Biochemist: The target is a bacterial polymerase nucleotidyl transferase domain-containing protein.

Target sequence: MKYTTKNWIDTANYDIKTAVAETRQTIKSIIRKYICNLASLGISIQKVILFGSYANGTFTKDSDIDIAVISNEFEKMRLWDKAKYLGRAARGIPYPIEAIGVSPSEFEKSRQGTLIDEVKRNGIEIQI

Starting minibinder: MNDPFEIIKFAALEVVKKMGLNTKEVEKILESEDFIEILKDLVEDKKKGGNKGYKKFKKFSKKLGDEIFELLYEVLIELIEGYLEDLLDFFKEI

Co-folded model of the target and the binder:
């Protein structure tokens, strides 16, 4: 590849970085709002991991934001009750969030080939 | 929110124009509705180390000569690599 071509590619990569930066900040802000909503419902948050298309860079305008929420409160909670809190936390957020609730025990004990294992291997921890 | 594949496509069009490679055939390929799925497969190639996306892109681009195809492929791969590196850095920062 010629030297001049590499310079044009480097400029294009900087432009791509700039063009997606606001989207990435918006996603972080939406996740933080959701986490605050969960906390206000009494769900203490130990860890939040972004996964799926936003974490691996394959998202489109129609993609949901996929997150895993790790909380001690989920250790003894039935699946139906988890779904209720996760659904309530989405109220007032104008973007589709697809959250899974994971207890610390489930997170540590996950087996190869499960969704939680994929989250651990390929997800990106969001600092809260 | 911006679609990253549309952004990469637009950037690739700009680079090929600067290279003087924006022939009718190259522009038709990059502007095709099917090209976005090829970009997704090329991203998977880079993430998982396969060549499914390369093979699909080569078949899709049959009308290009080998030299033009390889130049276009190299541009796309460099842009995809830069995008993936920036994605990792952005979310891990801070």
């Amino acid at each position: 590849m010629k030297y001049t071509t590499k310079n044009w590619i480097d400029t294009a990569n900087y432009d791509i970085k700039t063009a997606v930066a606001e989207t990435r900040q918006t996603i972080k802000s939406i996740i933080r709002k959701y986490i605050c909503n969960l906390a206000s419902l009494g769900i203490s948050i130990q860890k939040v991991i972004l996964f799926g298309s936003y974490a691996n860079g394959t998202f489109t305008k129609d993609s949901d934001i996929d997150i895993a929420v790790i909380s001690n409160e989920f250790e003894k909670m039935r699946l139906w009750d988890k779904a209720k809190y996760l659904g309530r936390a989405a109220r007032g957020i104008p973007y589709p969030i697809e959250a899974i609730g994971v207890s610390p025990s489930e997170f540590e004990k996950s087996r190869q080939g499960t969704l939680i294992d994929e989250v651990k291997r390929n997800g990106i921890e969001i600092q809260i | 929110m911006n679609d990253p594949f549309e952004i990469i496509k637009f950037a690739a069009l700009e680079v090929v124009k600067k290279m003087g490679l924006n022939t009718k055939e190259v522009e038709k390929i990059l502007e095709s509705e099917d090209f976005i799925e090829i970009l997704k497969d090329l991203v998977e190639d880079k993430k998982k180390g396969g060549n499914k996306g390369y093979k699909k892109f080569k078949k899709f681009s049959k009308k290009l000569g080998d030299e033009i195809f390889e130049l276009l492929y190299e541009v796309l791969i460099e842009l995809i690599e830069g995008y993936l590196e920036d994605l990792l850095d952005f979310f891990k920062e801070i």

Structural biologist: All structures and binding effects here are computed estimates, which only experiments could confirm.

Biochemist: Say we put E78P/I94P into the binder. Gain, loss or no real change?

Structural biologist: A predicted loss. Proline tends to disrupt helices, so it may suit position 78 in helix 5 poorly. However, neither design docks reliably, so contacts can't explain the result. The starting design remains the running best.

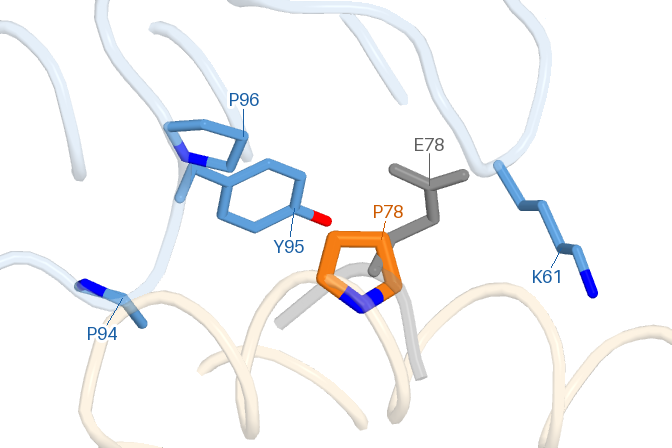
E78P near target Lys61 and Tyr95, with the old binder laid onto the new pose; old side chains are gray, new ones orange and target residues blue. Dashes in these pictures mark polar contacts in a single prediction; only those that persist from model to model count as bonds in the text.

Biochemist: Does N2T/V15I make a better or a worse binder?

Structural biologist: A far better one, by prediction, and the new running best. A defined binding mode appears, with the binder's loop residue Thr2 against target Ala19, and Ile15 in helix 1 against target Trp8 and Ile9. Isoleucine's extra carbon may help cover that hydrophobic patch, though either change could be responsible.

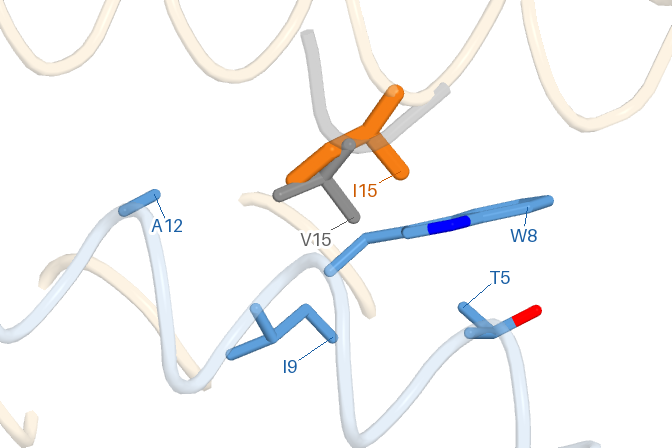
V15I beside target Thr5, Trp8, Ile9 and Ala12.

Biochemist: Is E78L/L79N/L87I likely to strengthen binding?

Structural biologist: No, it is predicted to weaken it greatly, leaving no reliable pose. In the running best, these helix 5 residues all meet the target. Glu78 touches Met1 and Ile9 and forms a salt bridge with Lys6, Leu79 touches Ile16, and Leu87 touches Gly57. Removing the charge and putting polar asparagine in a hydrophobic contact could both hurt.

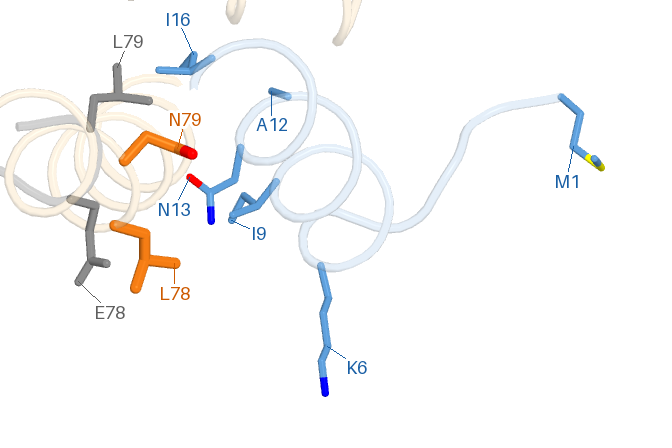
E78L and L79N near target Lys6, Ile9 and Ile16.

Biochemist: Would M1F/I94Y be a stronger or a weaker candidate?

Structural biologist: Much weaker, the prediction suggests, and its placement becomes uncertain. At the binder's two ends, Met1 nestles against target Thr23, Thr26, Ile27 and Tyr95, while Ile94 also meets target Ile27. Rigid aromatic rings may fit there less well than aliphatic chains.

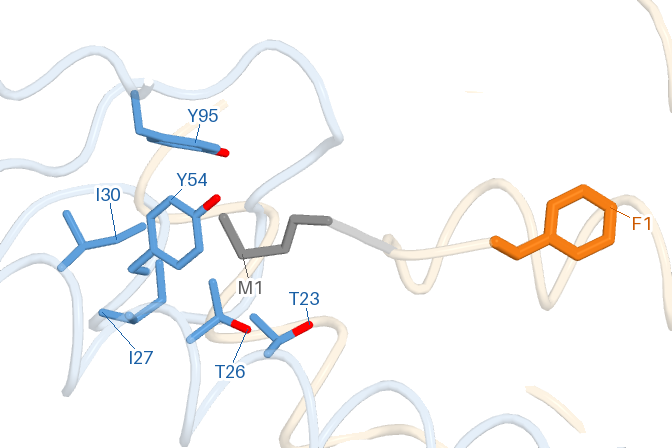
M1F near target Thr23, Ile27 and Tyr95, with the mutant laid onto the earlier pose.

Biochemist: Does E6L/I36K/K40T weaken the binder?

Structural biologist: Yes, predicted binding falls sharply, with no dependable pose. Binder Glu6 in helix 1 has no lasting target contact. In helix 3, Ile36 grazes target Thr60 and Lys40 rests against target Thr58. Threonine may be too short to replace that lysine, but such sparse contacts don't fully explain the drop.

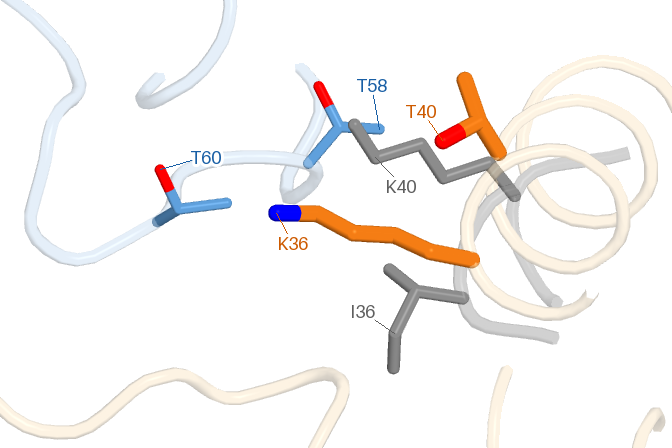
K40T and I36K near target Thr58 and Thr60.

Biochemist: Is E6W/E93K favourable for binding?

Structural biologist: No, it is computed to be highly unfavourable, and the docking becomes unreliable. Binder Glu93, at the end of helix 5, forms a salt bridge with target Arg24 and a backbone hydrogen bond to target Lys28. Lysine might be repelled by these positive neighbours, though a bulky tryptophan at position 6 could also contribute.

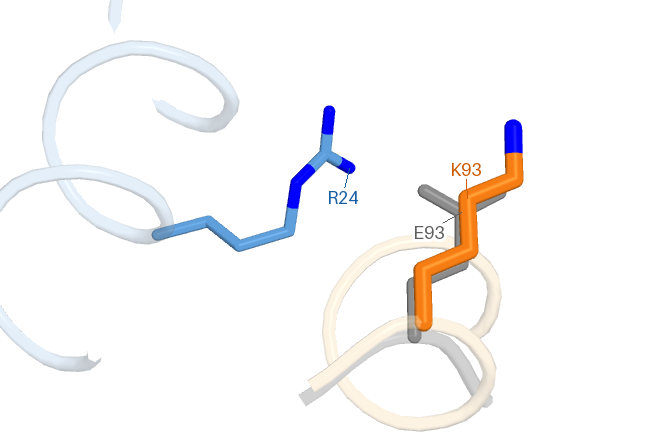
E93K beside target Arg24.

Biochemist: With K18G/E78S/I94E, do we gain or lose?

Structural biologist: We lose heavily in the prediction, and no clear pose survives. Glycine removes the binder's Lys18 side chain from target Trp8 and may loosen helix 1. Serine gives up the salt bridge to target Lys6, and Glu94 puts a charge where isoleucine meets target Ile27. Any of these could matter.

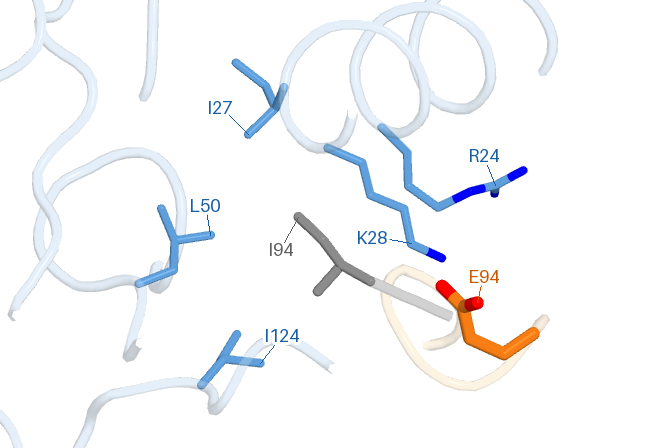
I94E near target Arg24, Ile27 and Ile124, with the mutant laid onto the earlier pose.

Biochemist: Is E78R/L79G a better or a worse binder?

Structural biologist: Far worse, as modelled, with no settled position on the target. Arginine replaces the partner of target Lys6 with a like charge. Glycine removes the leucine contact with target Ile16 and may destabilize helix 5.

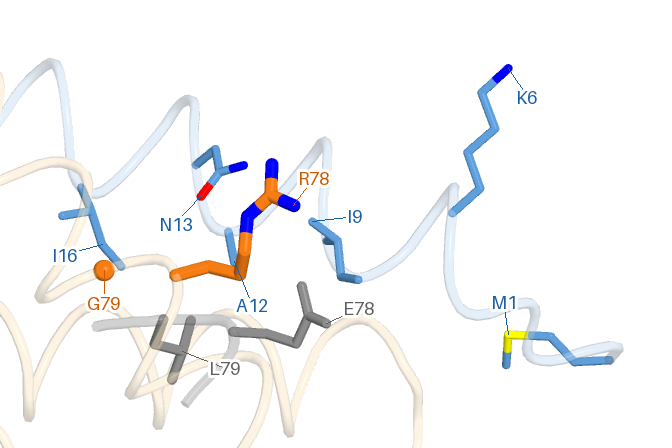
E78R and L79G near target Lys6, Ile9 and Ile16.

Biochemist: Should we expect K18E/E74D to strengthen binding?

Structural biologist: No, expect much weaker binding and an uncertain pose. Binder Glu74 in helix 5 only brushes target Met1, whereas Lys18 lies against target Trp8. Lysine's long, positively tipped chain plausibly suits an aromatic ring better than glutamate does, although aspartate is also a poorer helix former.

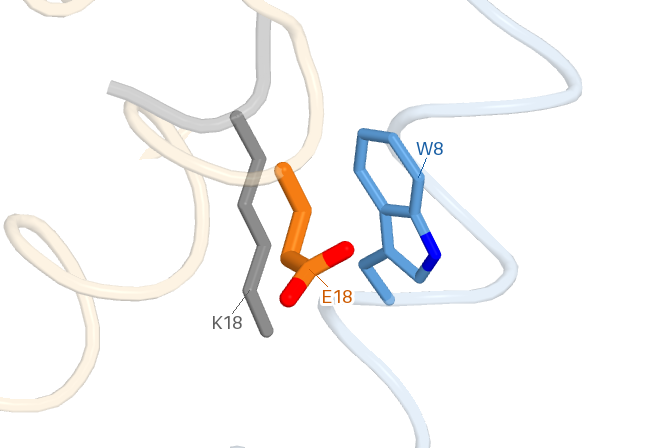
K18E beside target Trp8.

Biochemist: Is E78D/D86Q/E93D a stronger or a weaker candidate?

Structural biologist: Far weaker in the model, without a trustworthy pose. The aspartates keep their charge but may fall short of target Lys6 and Arg24. Glutamine lengthens binder Asp86, which touches target Lys17 and Val20 and hydrogen-bonds to the Lys17 backbone. All lie in helix 5, and their effects can't be separated.

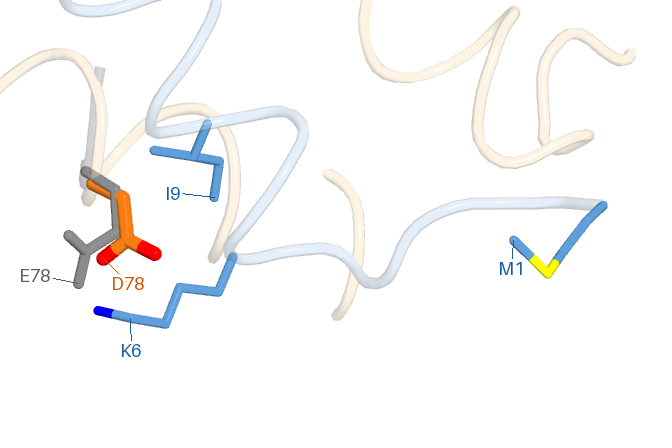
E78D near target Met1, Lys6 and Ile9.

Biochemist: Does I7L/L79Y/D86T make it a weaker binder?

Structural biologist: Yes, much weaker by prediction, and it no longer docks convincingly. Binder Ile7 in helix 1 and Leu79 both contact target Ile16, so reshaping one and enlarging the other may spoil that fit. Threonine also alters the contact with target Lys17 and Val20.

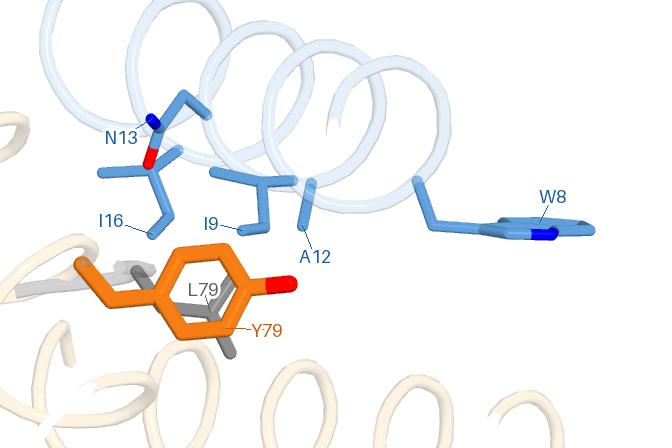
L79Y near target Ile9, Ala12 and Ile16.

Biochemist: Is M1S/K40N a favourable change?

Structural biologist: No, it is predicted to be very unfavourable, leaving the pose unresolved. Serine is probably too small and polar to replace methionine around target Ile27 and Tyr95. Asparagine also shortens the side chain that reaches target Thr58.

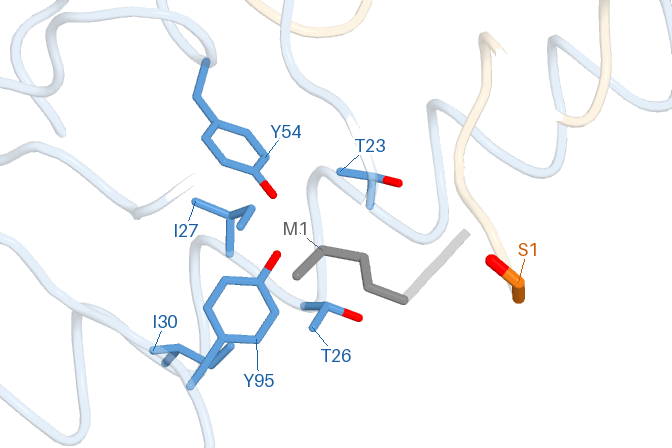
M1S near target Thr23, Ile27 and Tyr95, with the mutant laid onto the earlier pose.

Biochemist: Say we introduce F91K/E93N. Gain, loss or neither?

Structural biologist: A large predicted gain, making this the running best. In helix 5, Lys91 keeps phenylalanine's contact with target Ile124 but loses target Ala55. Asn93 gives up the salt bridge yet still touches target Arg24 and keeps the backbone bond to Lys28. Binder Phe90 now reaches target Leu50, and Ile94 gains a backbone hydrogen bond to target Lys28. The binder's end may simply seat better, and that salt bridge appears dispensable.

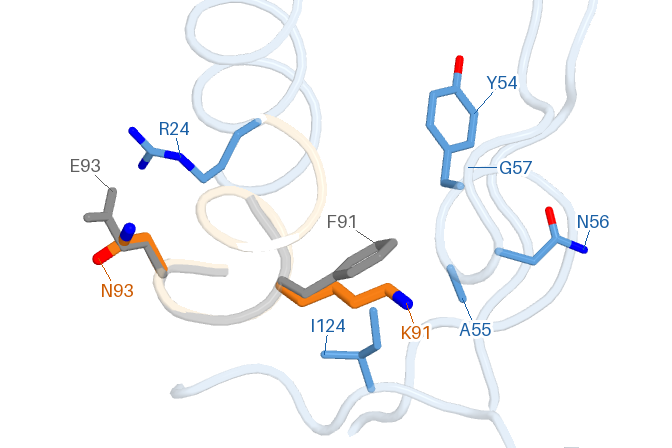
F91K and E93N near target Arg24, Ala55 and Ile124.

Biochemist: Does M1H/M19W/G82T give a better or a worse binder?

Structural biologist: A worse one, by prediction. His1 leaves methionine's site and only skims target Lys61. In helix 1, Trp19 trades contact with target Trp8 for a hydrogen bond to target Thr5, while Thr82 in helix 5 meets target Asn13 more fully than glycine does. Binder Ile7, Glu14 and Ile94 gain contacts too, but these apparently don't offset the lost methionine contacts.

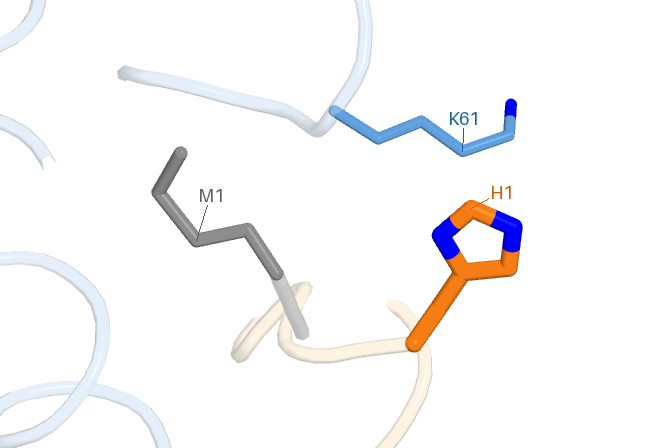
M1H near target Lys61, with the old binder laid onto the new pose.

Biochemist: Is T2K/L84I/D86A likely to strengthen binding?

Structural biologist: Yes, the prediction improves, and this becomes the running best. Lys2 still touches target Ala19, and position 84 in helix 5 still has no stable target contact. Ala86 loses target Lys17, including the hydrogen bond, but keeps Val20. Binder Glu78 gains a backbone hydrogen bond with target Asn13, while Ile7 loses target Ile16 and Phe90 loses target Thr23. Alanine may steady the helix and suit valine, but no mutant isolates it.

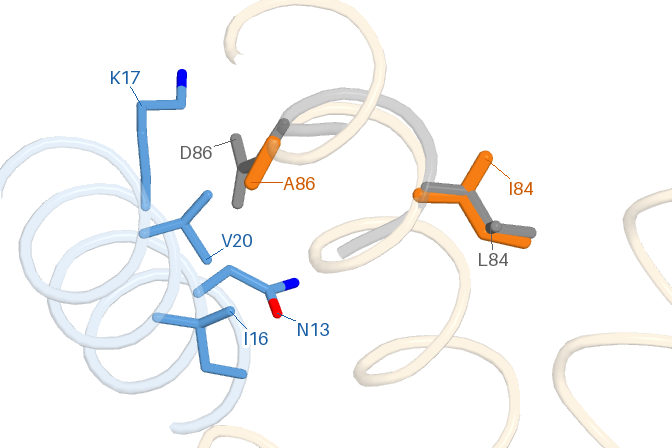
D86A and L84I near target Ile16, Lys17 and Val20.

Biochemist: Would E74I/L79V be a stronger or a weaker candidate?

Structural biologist: Weaker, according to the model. Ile74 loses glutamate's faint contact with target Met1, and Val79 touches target Ile9 and Ala12 instead of Ile16. Binder Ile7 picks up target Asp15 and Ile16, and Phe90 regains Thr23, but Ile15 loses target Ile9 and Glu78 loses its bond with Asn13. The shorter valine may shift how the helices sit.

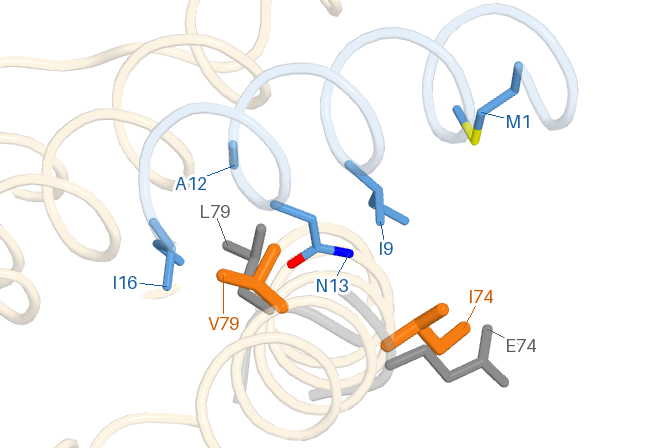
L79V and E74I near target Met1, Ile9, Ala12 and Ile16.

Biochemist: Which design is best overall?

Structural biologist: The one carrying N2K/V15I/L84I/D86A/F91K/E93N. It is predicted to bind far better than the start, with a confidently modelled interface.

Final sequence: MKDPFEIIKFAALEIVKKMGLNTKEVEKILESEDFIEILKDLVEDKKKGGNKGYKKFKKFSKKLGDEIFELLYEVLIELIEGYIEALLDFKKNI

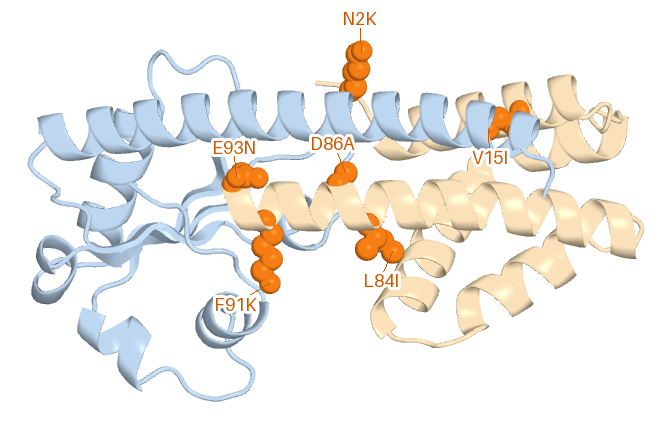
The whole final complex, with the target pale blue, the binder pale orange and side chains that differ from the start as orange spheres.

Biochemist: What does this target want from a binder?

Structural biologist: The predictions favor nonpolar coverage of its helical face. Binder Ile15, Lys18 and Met19 offer long or branched chains to target Trp8, with Ile15 also covering Ile9. Binder Ile8, Leu79 and Tyr83 surround target Ile16, and a small Ala86 meets Val20. Around target Ile27, the binder supplies flexible Met1, aromatic Phe90 and aliphatic Ile94.

Hydrogen bonds complete the fit: binder Lys47 and Tyr83 to the backbone of target Asn56 and Gly57, Glu78 to target Asn13, and Asn93 and Ile94 to target Lys28. Position 93 can be neutral, and 91 needn't be aromatic.

The predictions argue against replacing binder Met1, Lys18, Glu78, Leu79 or Ile94, against glycine or proline in the contacting helices, and against a positive charge facing target Arg24. Because every mutant combines changes, these preferences remain inferences.